# Design review: a nanobody against a TOG domain-containing protein

The target is the XMAP215/Dis1/CLASP TOG domain-containing protein from Pentapetalae.

Target sequence: MHFCLKKTCFIFERMSKIMKEHKNPKVLSEGLLWMVSAVDDFGVAHLKLKDVIDFCKDTGLQSSAAATRNATIKLIGASHKFVGPDIKAFLSDVKPALLSAVEAECEKNPFEVHVHTDR

Starting nanobody, numbered sequentially rather than by an antibody scheme: QVQLVESGGGLVQAGGSLRLSCAASGFTFDNDTMHWYRQAPGKEREWVAAIYPLAGSTHYADSVKGRFTISRDNAKNTVYLQMNSLKPEDTAVYYCNVLIYYSRRSETNYWGQGTQVTVSS

In silico complex, binder last:
Amino acid sequence: MHFCLKKTCFIFERMSKIMKEHKNPKVLSEGLLWMVSAVDDFGVAHLKLKDVIDFCKDTGLQSSAAATRNATIKLIGASHKFVGPDIKAFLSDVKPALLSAVEAECEKNPFEVHVHTDR
Amino acid sequence: QVQLVESGGGLVQAGGSLRLSCAASGFTFDNDTMHWYRQAPGKEREWVAAIYPLAGSTHYADSVKGRFTISRDNAKNTVYLQMNSLKPEDTAVYYCNVLIYYSRRSETNYWGQGTQVTVSS
């Protein structure tokens, strides 16, 4: 068991609570960018990923602050590498302009669905 | 430790149905795409179906579309493959599979031991 994986889960749970209870857009955007780095380094294996993406959809993308929306889009994109195109289907009810930005960010983080074959 | 255990295979007449199960343990089942593969005698292992973790979107190989249905029960950490309208060419050992990403650059494939499906004409 790696301490790094537990740290990622713990940090997201704390950040999610702060984001739901506070309205400071700078704290939110910086926290979201920190989460992007954590997902890049430690993946999503120990996160409640549905909760992370629900937060992105219901709070992050709905923010009036562009920095928060942009950081949210980056977090969704980073998550796409690990979970693939289902993340876009999960967000299909998001406004078209935001969905287009999300789709562009997901393309920067490609996912491979059927790559494993025995040789 | 990750474990995948398939069950539900057997002998069935062409046109019949079987439901396979895959019990998963040792990882966060809810976050991972689950797959079924199969390997017929003398052939390479081939992908059959996938179910994604977030929206539960499903995808199928062309050879099984409309006949097979993949589903998951996250409360039971179990993946299912409902196989209808079975054909002799569906005869194979069926494997449950997950690819777990531990980081951007670290991933591991896990396989069950498989369950035999034999479709007689």

All structures and binding outcomes here are computer predictions, not measurements.

## 1. N31→S

The CDR1 mutation N31→S ranks worse than the starting design, which remains the reference. Serine is a shorter polar side chain than asparagine, but neither design is placed reliably on the target, so contacts cannot explain the difference.

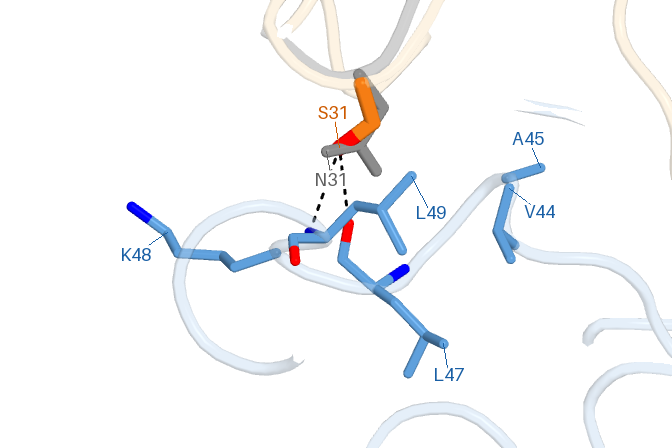
N31→S near target V44, A45 and L47 to L49, with the old side chain in gray, the new one in orange and target residues in blue. Throughout, dashed lines are the polar contacts of just the one model drawn; the description keeps to bonds found in a majority of the models.

## 2. Y102→L

In CDR3, Y102→L also ranks worse and is dropped. Leucine keeps some hydrophobic bulk while giving up the ring and hydroxyl. The binding mode is still uncertain, leaving the cause open.

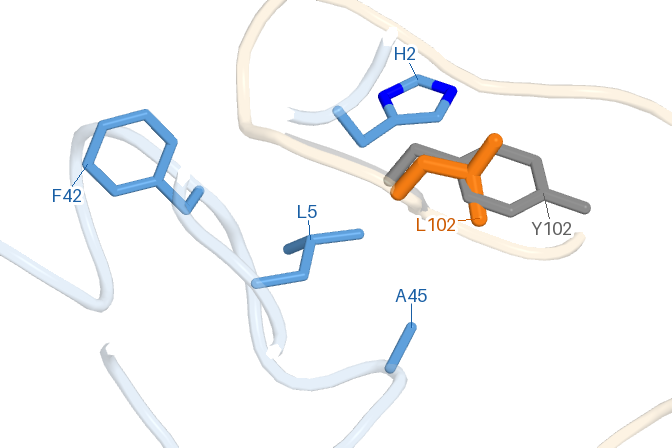
Y102→L beside target H2, L5, F42 and A45.

## 3. T33→I/Y101→H/R104→E/E107→R

The mutant T33→I/Y101→H/R104→E/E107→R ranks better and becomes the reference. A defined interface now appears. In CDR1, I33 rests against target F111. In CDR3, H101 meets target F82, E104 forms a salt bridge with target K81, and R107 pairs with target E112 while hydrogen-bonding to and lying against target H114.

Both reversed charges find an opposite charge, and isoleucine offers a nonpolar surface to an aromatic ring. Each is a plausible contributor, but none can take the credit alone.

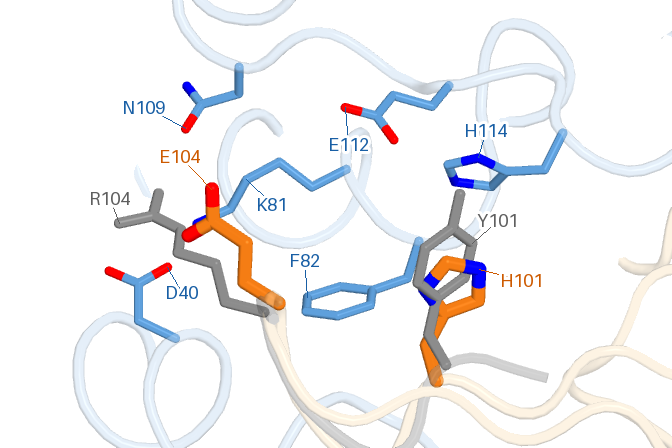
R104→E and Y101→H among target residues including D40, K81, F82 and E112.

## 4. P53→R/S103→F

With P53→R/S103→F, the design ranks far worse than the reference. Before the change, P53 in CDR2 only grazes target V83 and D86, and S103 in CDR3 sits against target F42. Afterward, the nanobody has no reliable placement. Both replacements are much larger, so crowding is plausible, as is a change in CDR2 shape without its proline.

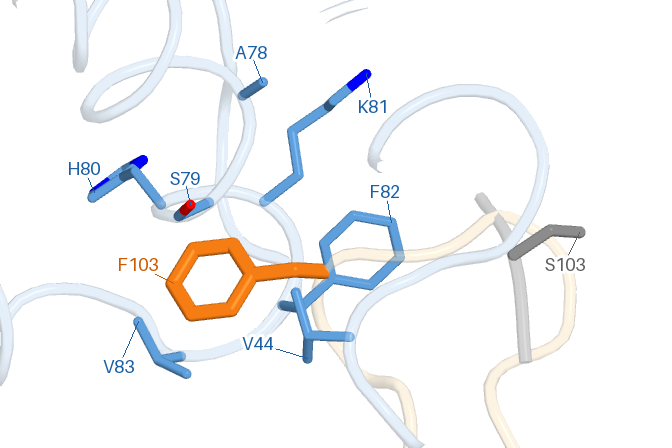
S103→F laid onto the reference pose, near target V44 and A78 to V83.

## 5. L54→K/S57→R/S103→K/E104→L

The combination L54→K/S57→R/S103→K/E104→L ranks far worse and is discarded. In the reference, L54 in CDR2 nestles against target K50, I87 and F90, and nearby S57 hydrogen-bonds to target D86. In CDR3, S103 contacts target F42 and E104 pairs with target K81.

The mutant no longer docks convincingly. It adds three positive charges and removes a negative one near two target lysines, and it puts a charge at a largely hydrophobic site. Any of these could contribute.

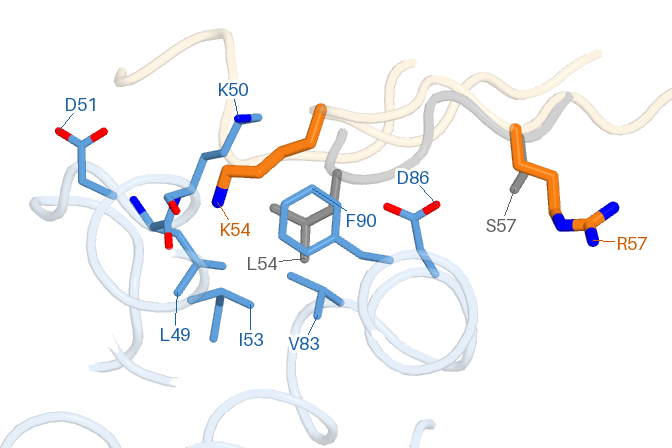
L54→K and S57→R superimposed on the reference pose, with target residues including K50, V83, D86 and F90.

## 6. I33→V/H101→Y/E104→R/R107→S

A worse ranking follows I33→V/H101→Y/E104→R/R107→S, so the reference stands. Binder positions 101 and 104 revert to their starting residues, valine offers less surface to target F111, and serine cannot replace the salt bridge to target E112. The pose becomes uncertain again, which supports the value of the four earlier mutations as a group without separating them.

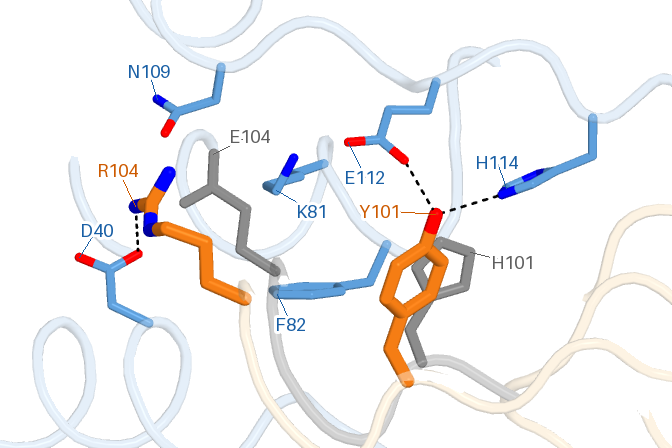
H101→Y and E104→R near target D40, K81, F82 and E112.

## 7. D32→S

D32→S, in CDR1, ranks better and is carried forward. Neither side chain keeps a stable contact with the target, although the neighboring binder residue N31 now lies against target L49. The benefit therefore seems indirect: a smaller, uncharged residue may let the loop settle more favorably.

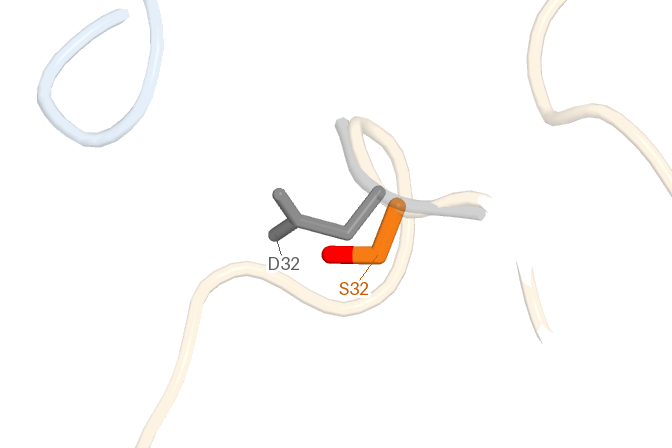
D32→S, with no target residue close enough to be drawn.

## 8. E104→R

On its own, the CDR3 reversion E104→R ranks about the same, and the reference keeps E104. Glutamate forms a salt bridge with target K81, whereas arginine engages target D41 through a salt bridge, packing and a hydrogen bond between backbones. Either charge apparently finds a partner here. This suggests that the K81 bridge is replaceable and that the gain in mutant 3 may owe more to its other mutations.

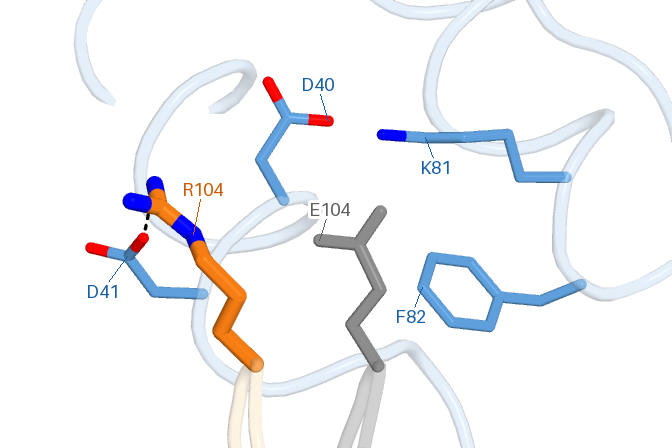
E104→R with target D40, D41, K81 and F82.

## 9. Y52→H/L54→V/L99→I/N109→A

The mutant Y52→H/L54→V/L99→I/N109→A ranks far worse and is set aside. In the reference CDR2, Y52 spans target V83, D86 and F111, while L54 reaches target K50, I87 and F90. In CDR3, L99 contacts target H114 and N109 just brushes target H116.

No dependable pose survives the mutations. Shrinking two well-packed CDR2 side chains is a likely cause, although the CDR3 changes cannot be excluded.

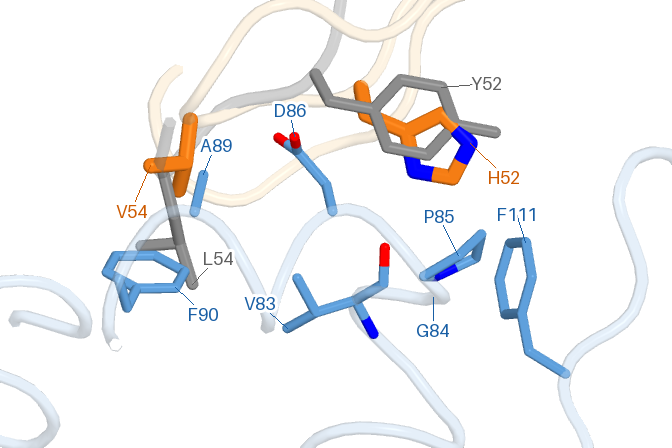
L54→V and Y52→H beside target residues including V83, D86, F90 and F111.

## 10. L54→F

The single CDR2 mutation L54→F ranks far worse, so leucine stays. Besides fitting against target K50, I87 and F90, L54 makes a backbone hydrogen bond to target D86. With phenylalanine, the model cannot settle on a binding mode. Hydrophobicity alone seems insufficient, and a broad, rigid ring may not fit where the branched leucine does.

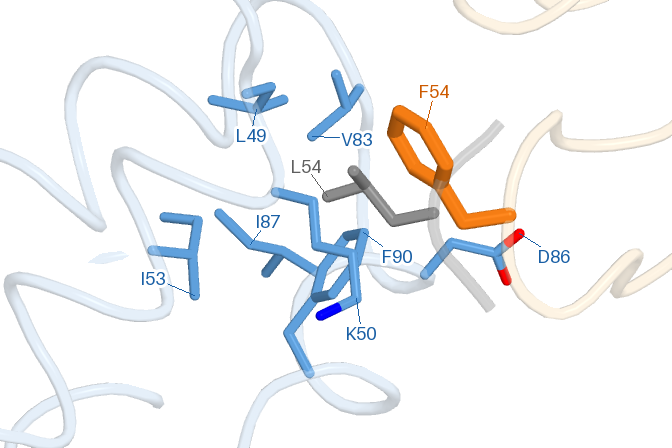
L54→F amid target K50, I53, V83, D86, I87 and F90.

## 11. T28→I/L99→I

Together, T28→I/L99→I rank better, and both enter the reference. In CDR1, T28 hydrogen-bonds to the backbone of target A45, whereas I28 lies against target H46 and L47. In CDR3, I99 keeps the contact that leucine makes with target H114.

Binder H35, W47 and Y102 also gain contacts with target V115, H116 and A45, respectively. Broader packing may outweigh the lost hydrogen bond, although each mutation's share is unknown. Because I99 is acceptable here, it is less likely to explain mutant 9.

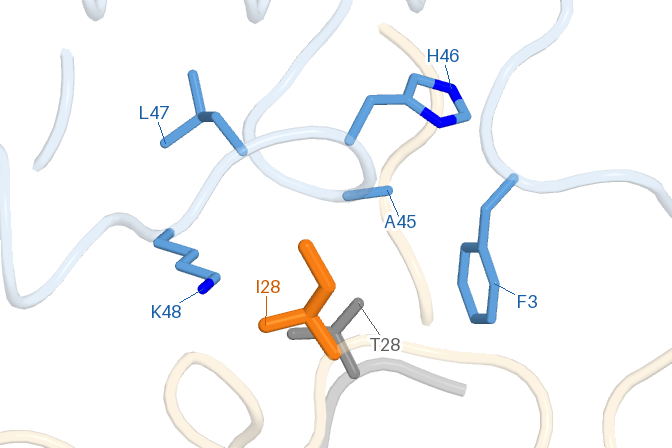
T28→I near target F3 and A45 to K48.

## 12. N31→S

In this background, N31→S ranks better and gives the new reference. Asparagine hydrogen-bonds to the target backbone at V44 and L47, while serine bonds to it at L49 and K50. Both rest against target L49. Binder I28 additionally reaches target K48 and I100 meets target A45, while P53 loses its contact with target V83.

The shorter side chain may let CDR1 fit more closely along this stretch. The same mutation ranks worse in mutant 1, so its value depends on the rest of the nanobody.

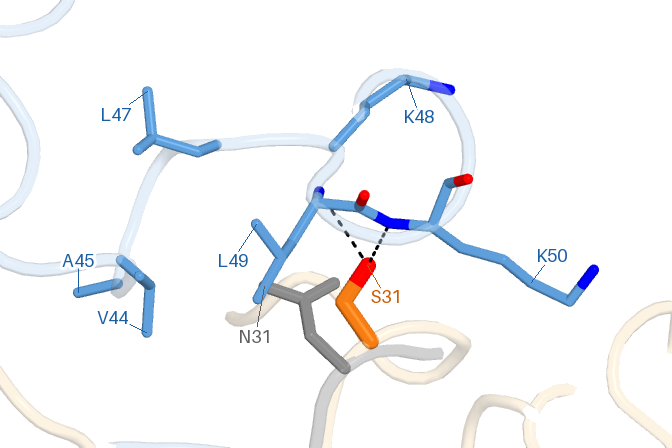
N31→S alongside target V44, A45 and L47 to K50.

## 13. G56→I

G56→I, in CDR2, ranks far worse, and glycine is retained. The backbone of G56 hydrogen-bonds to target D86, and the mutant has no clear docking position. Glycine permits backbone angles that a β-branched residue strongly disfavors, so isoleucine may distort the turn around target D86, or simply lack room.

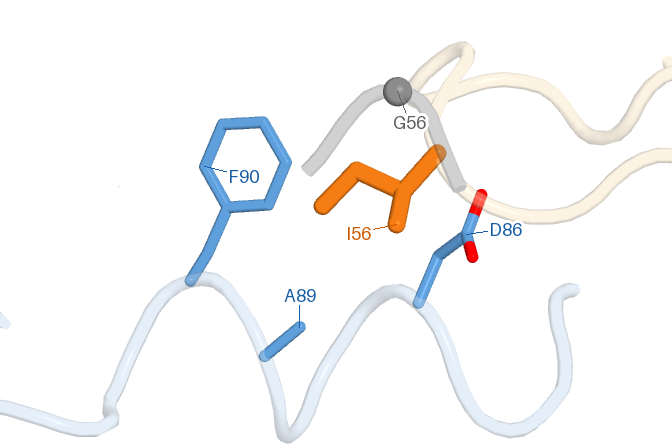
G56→I next to target D86, A89 and F90.

## 14. I28→T/R107→P

The pair I28→T/R107→P ranks worse and is not kept. In CDR1, threonine recovers its hydrogen bond to the backbone of target A45 but gives up packing against target H46, L47 and K48. In CDR3, proline loses the salt bridge to target E112 and only skims target H114.

Other contacts rearrange too, including a loss between binder I100 and target A45. Both mutated sites give up interactions, so the decline cannot be assigned to either one.

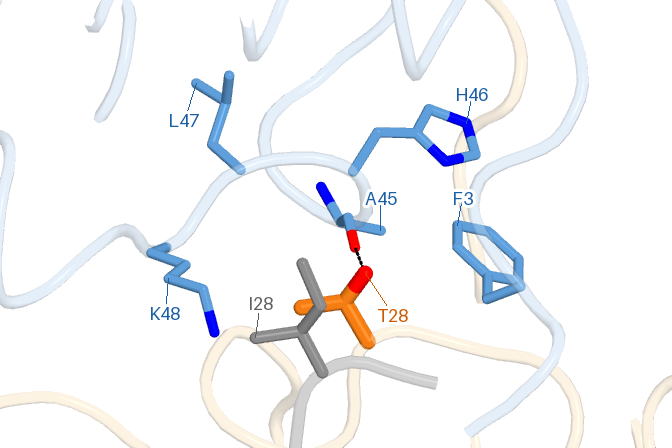
I28→T near target F3 and A45 to K48.

## 15. Y52→N

The CDR2 mutant Y52→N ranks far worse than the reference. Tyrosine lies across target V83, D86 and F111. Asparagine still touches D86 and adds a hydrogen bond to the backbone of V83, but it no longer reaches F111.

The nanobody shifts, and binder I28, S31 and W47 lose their respective contacts with target K48, K50 and V115. New contacts form, but they apparently do not compensate for the missing ring.

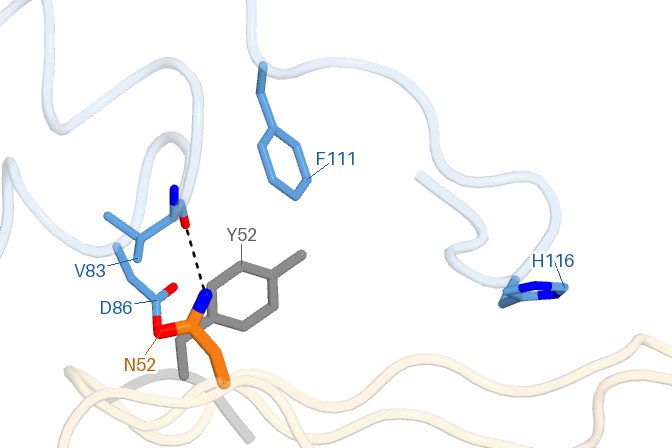
Y52→N with target V83, D86, F111 and H116.

## 16. Y52→G/S57→T

Y52→G/S57→T, both in CDR2, also ranks far worse, leaving the reference unchanged. G52 has only a glancing contact with target D86. T57 preserves serine's hydrogen bonding to that aspartate and adds packing against target P85.

The pose moves, again breaking those contacts at target K48, K50 and V115. Removal of the tyrosine is the likelier cause given mutant 15, although S57→T is not tested alone.

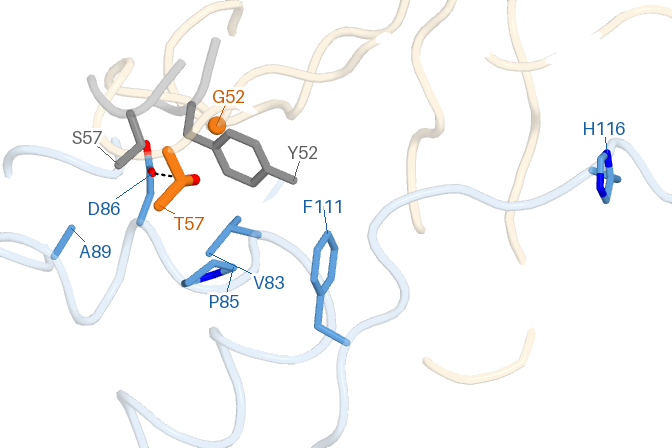
S57→T and Y52→G among target residues including V83, P85, D86 and F111.

## 17. Y52→L

With Y52→L, the design ranks far worse, and tyrosine remains. Leucine keeps contact with target D86 and F111 but loses V83, and the nanobody again shifts. Reaching target F111 with a hydrophobic group is thus not enough. The replacements at this position suggest that tyrosine's length and flat ring help set the orientation of the binder.

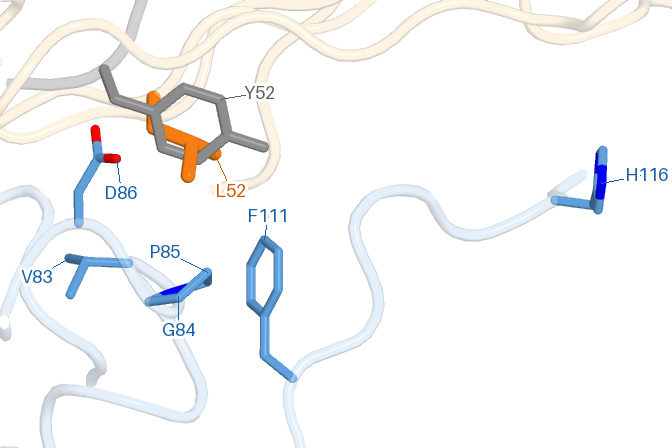
Y52→L beside target V83 to D86, F111 and H116.

## 18. L54→Y

L54→Y ranks far worse and is rejected. In the reference, this CDR2 leucine is surrounded by target K50, I53, V83, I87 and F90, with its backbone bonded to target D86. The tyrosine mutant cannot be placed with confidence. As with phenylalanine, the ring is probably too bulky, and burying a hydroxyl could add a further cost.

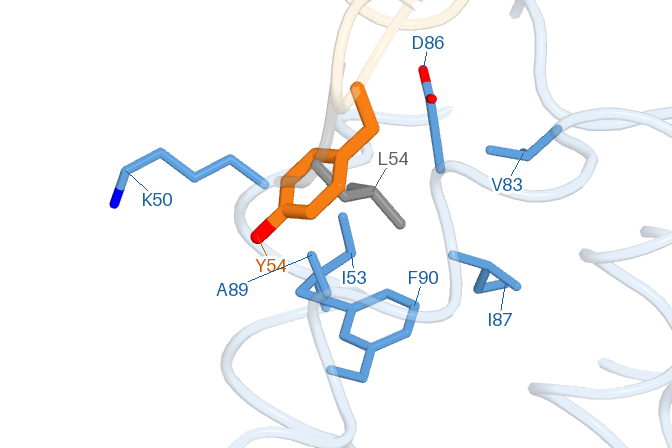
L54→Y amid target K50, I53, V83, D86, I87 and F90.

## The resulting design

The best design is mutant 12, whose predicted binding ranks far better than that of the starting nanobody. It carries T28→I/N31→S/D32→S/T33→I/L99→I/Y101→H/R104→E/E107→R, and its interface is modelled with confidence.

Final sequence: QVQLVESGGGLVQAGGSLRLSCAASGFIFDSSIMHWYRQAPGKEREWVAAIYPLAGSTHYADSVKGRFTISRDNAKNTVYLQMNSLKPEDTAVYYCNVIIHYSERSRTNYWGQGTQVTVSS

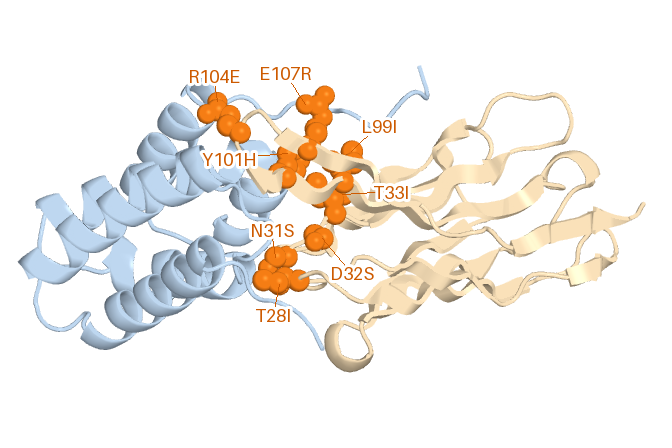
The whole final complex, with the target in pale blue, the binder in pale orange and side chains that differ from the start as orange spheres.

## What this target wants from a binder

The predictions most clearly favor preserving CDR2. Binder Y52 spans target V83, D86 and F111, and L54 fits a largely hydrophobic site that includes target I53, I87 and F90. The binder backbone from L54 through S57 hydrogen-bonds to target D86, with glycine preferred over isoleucine at 56.

In CDR1, they favor serine at 31, bonded to the target backbone once the surrounding interface is established, and serine over aspartate at 32. Nonpolar I28 and I33 cover target H46 to K48 and F111, respectively, although their support comes only from combined mutations.

In CDR3, the favored arrangement places I99 against target H114, H101 against target F82 with backbone bonds to target V44 and A45, and a positive R107 opposite target E112. None of these is tested alone. Position 104 accepts either glutamate or arginine. Framework residues Y37 and W47 add aromatic packing around target V115.

The predictions argue against smaller residues at binder position 52, aromatic rings at 54 and a bulky, branched residue at 56. With less certainty, they also disfavor valine or lysine at 54, large replacements at 53, 57 and 103, and removal of the arginine at 107.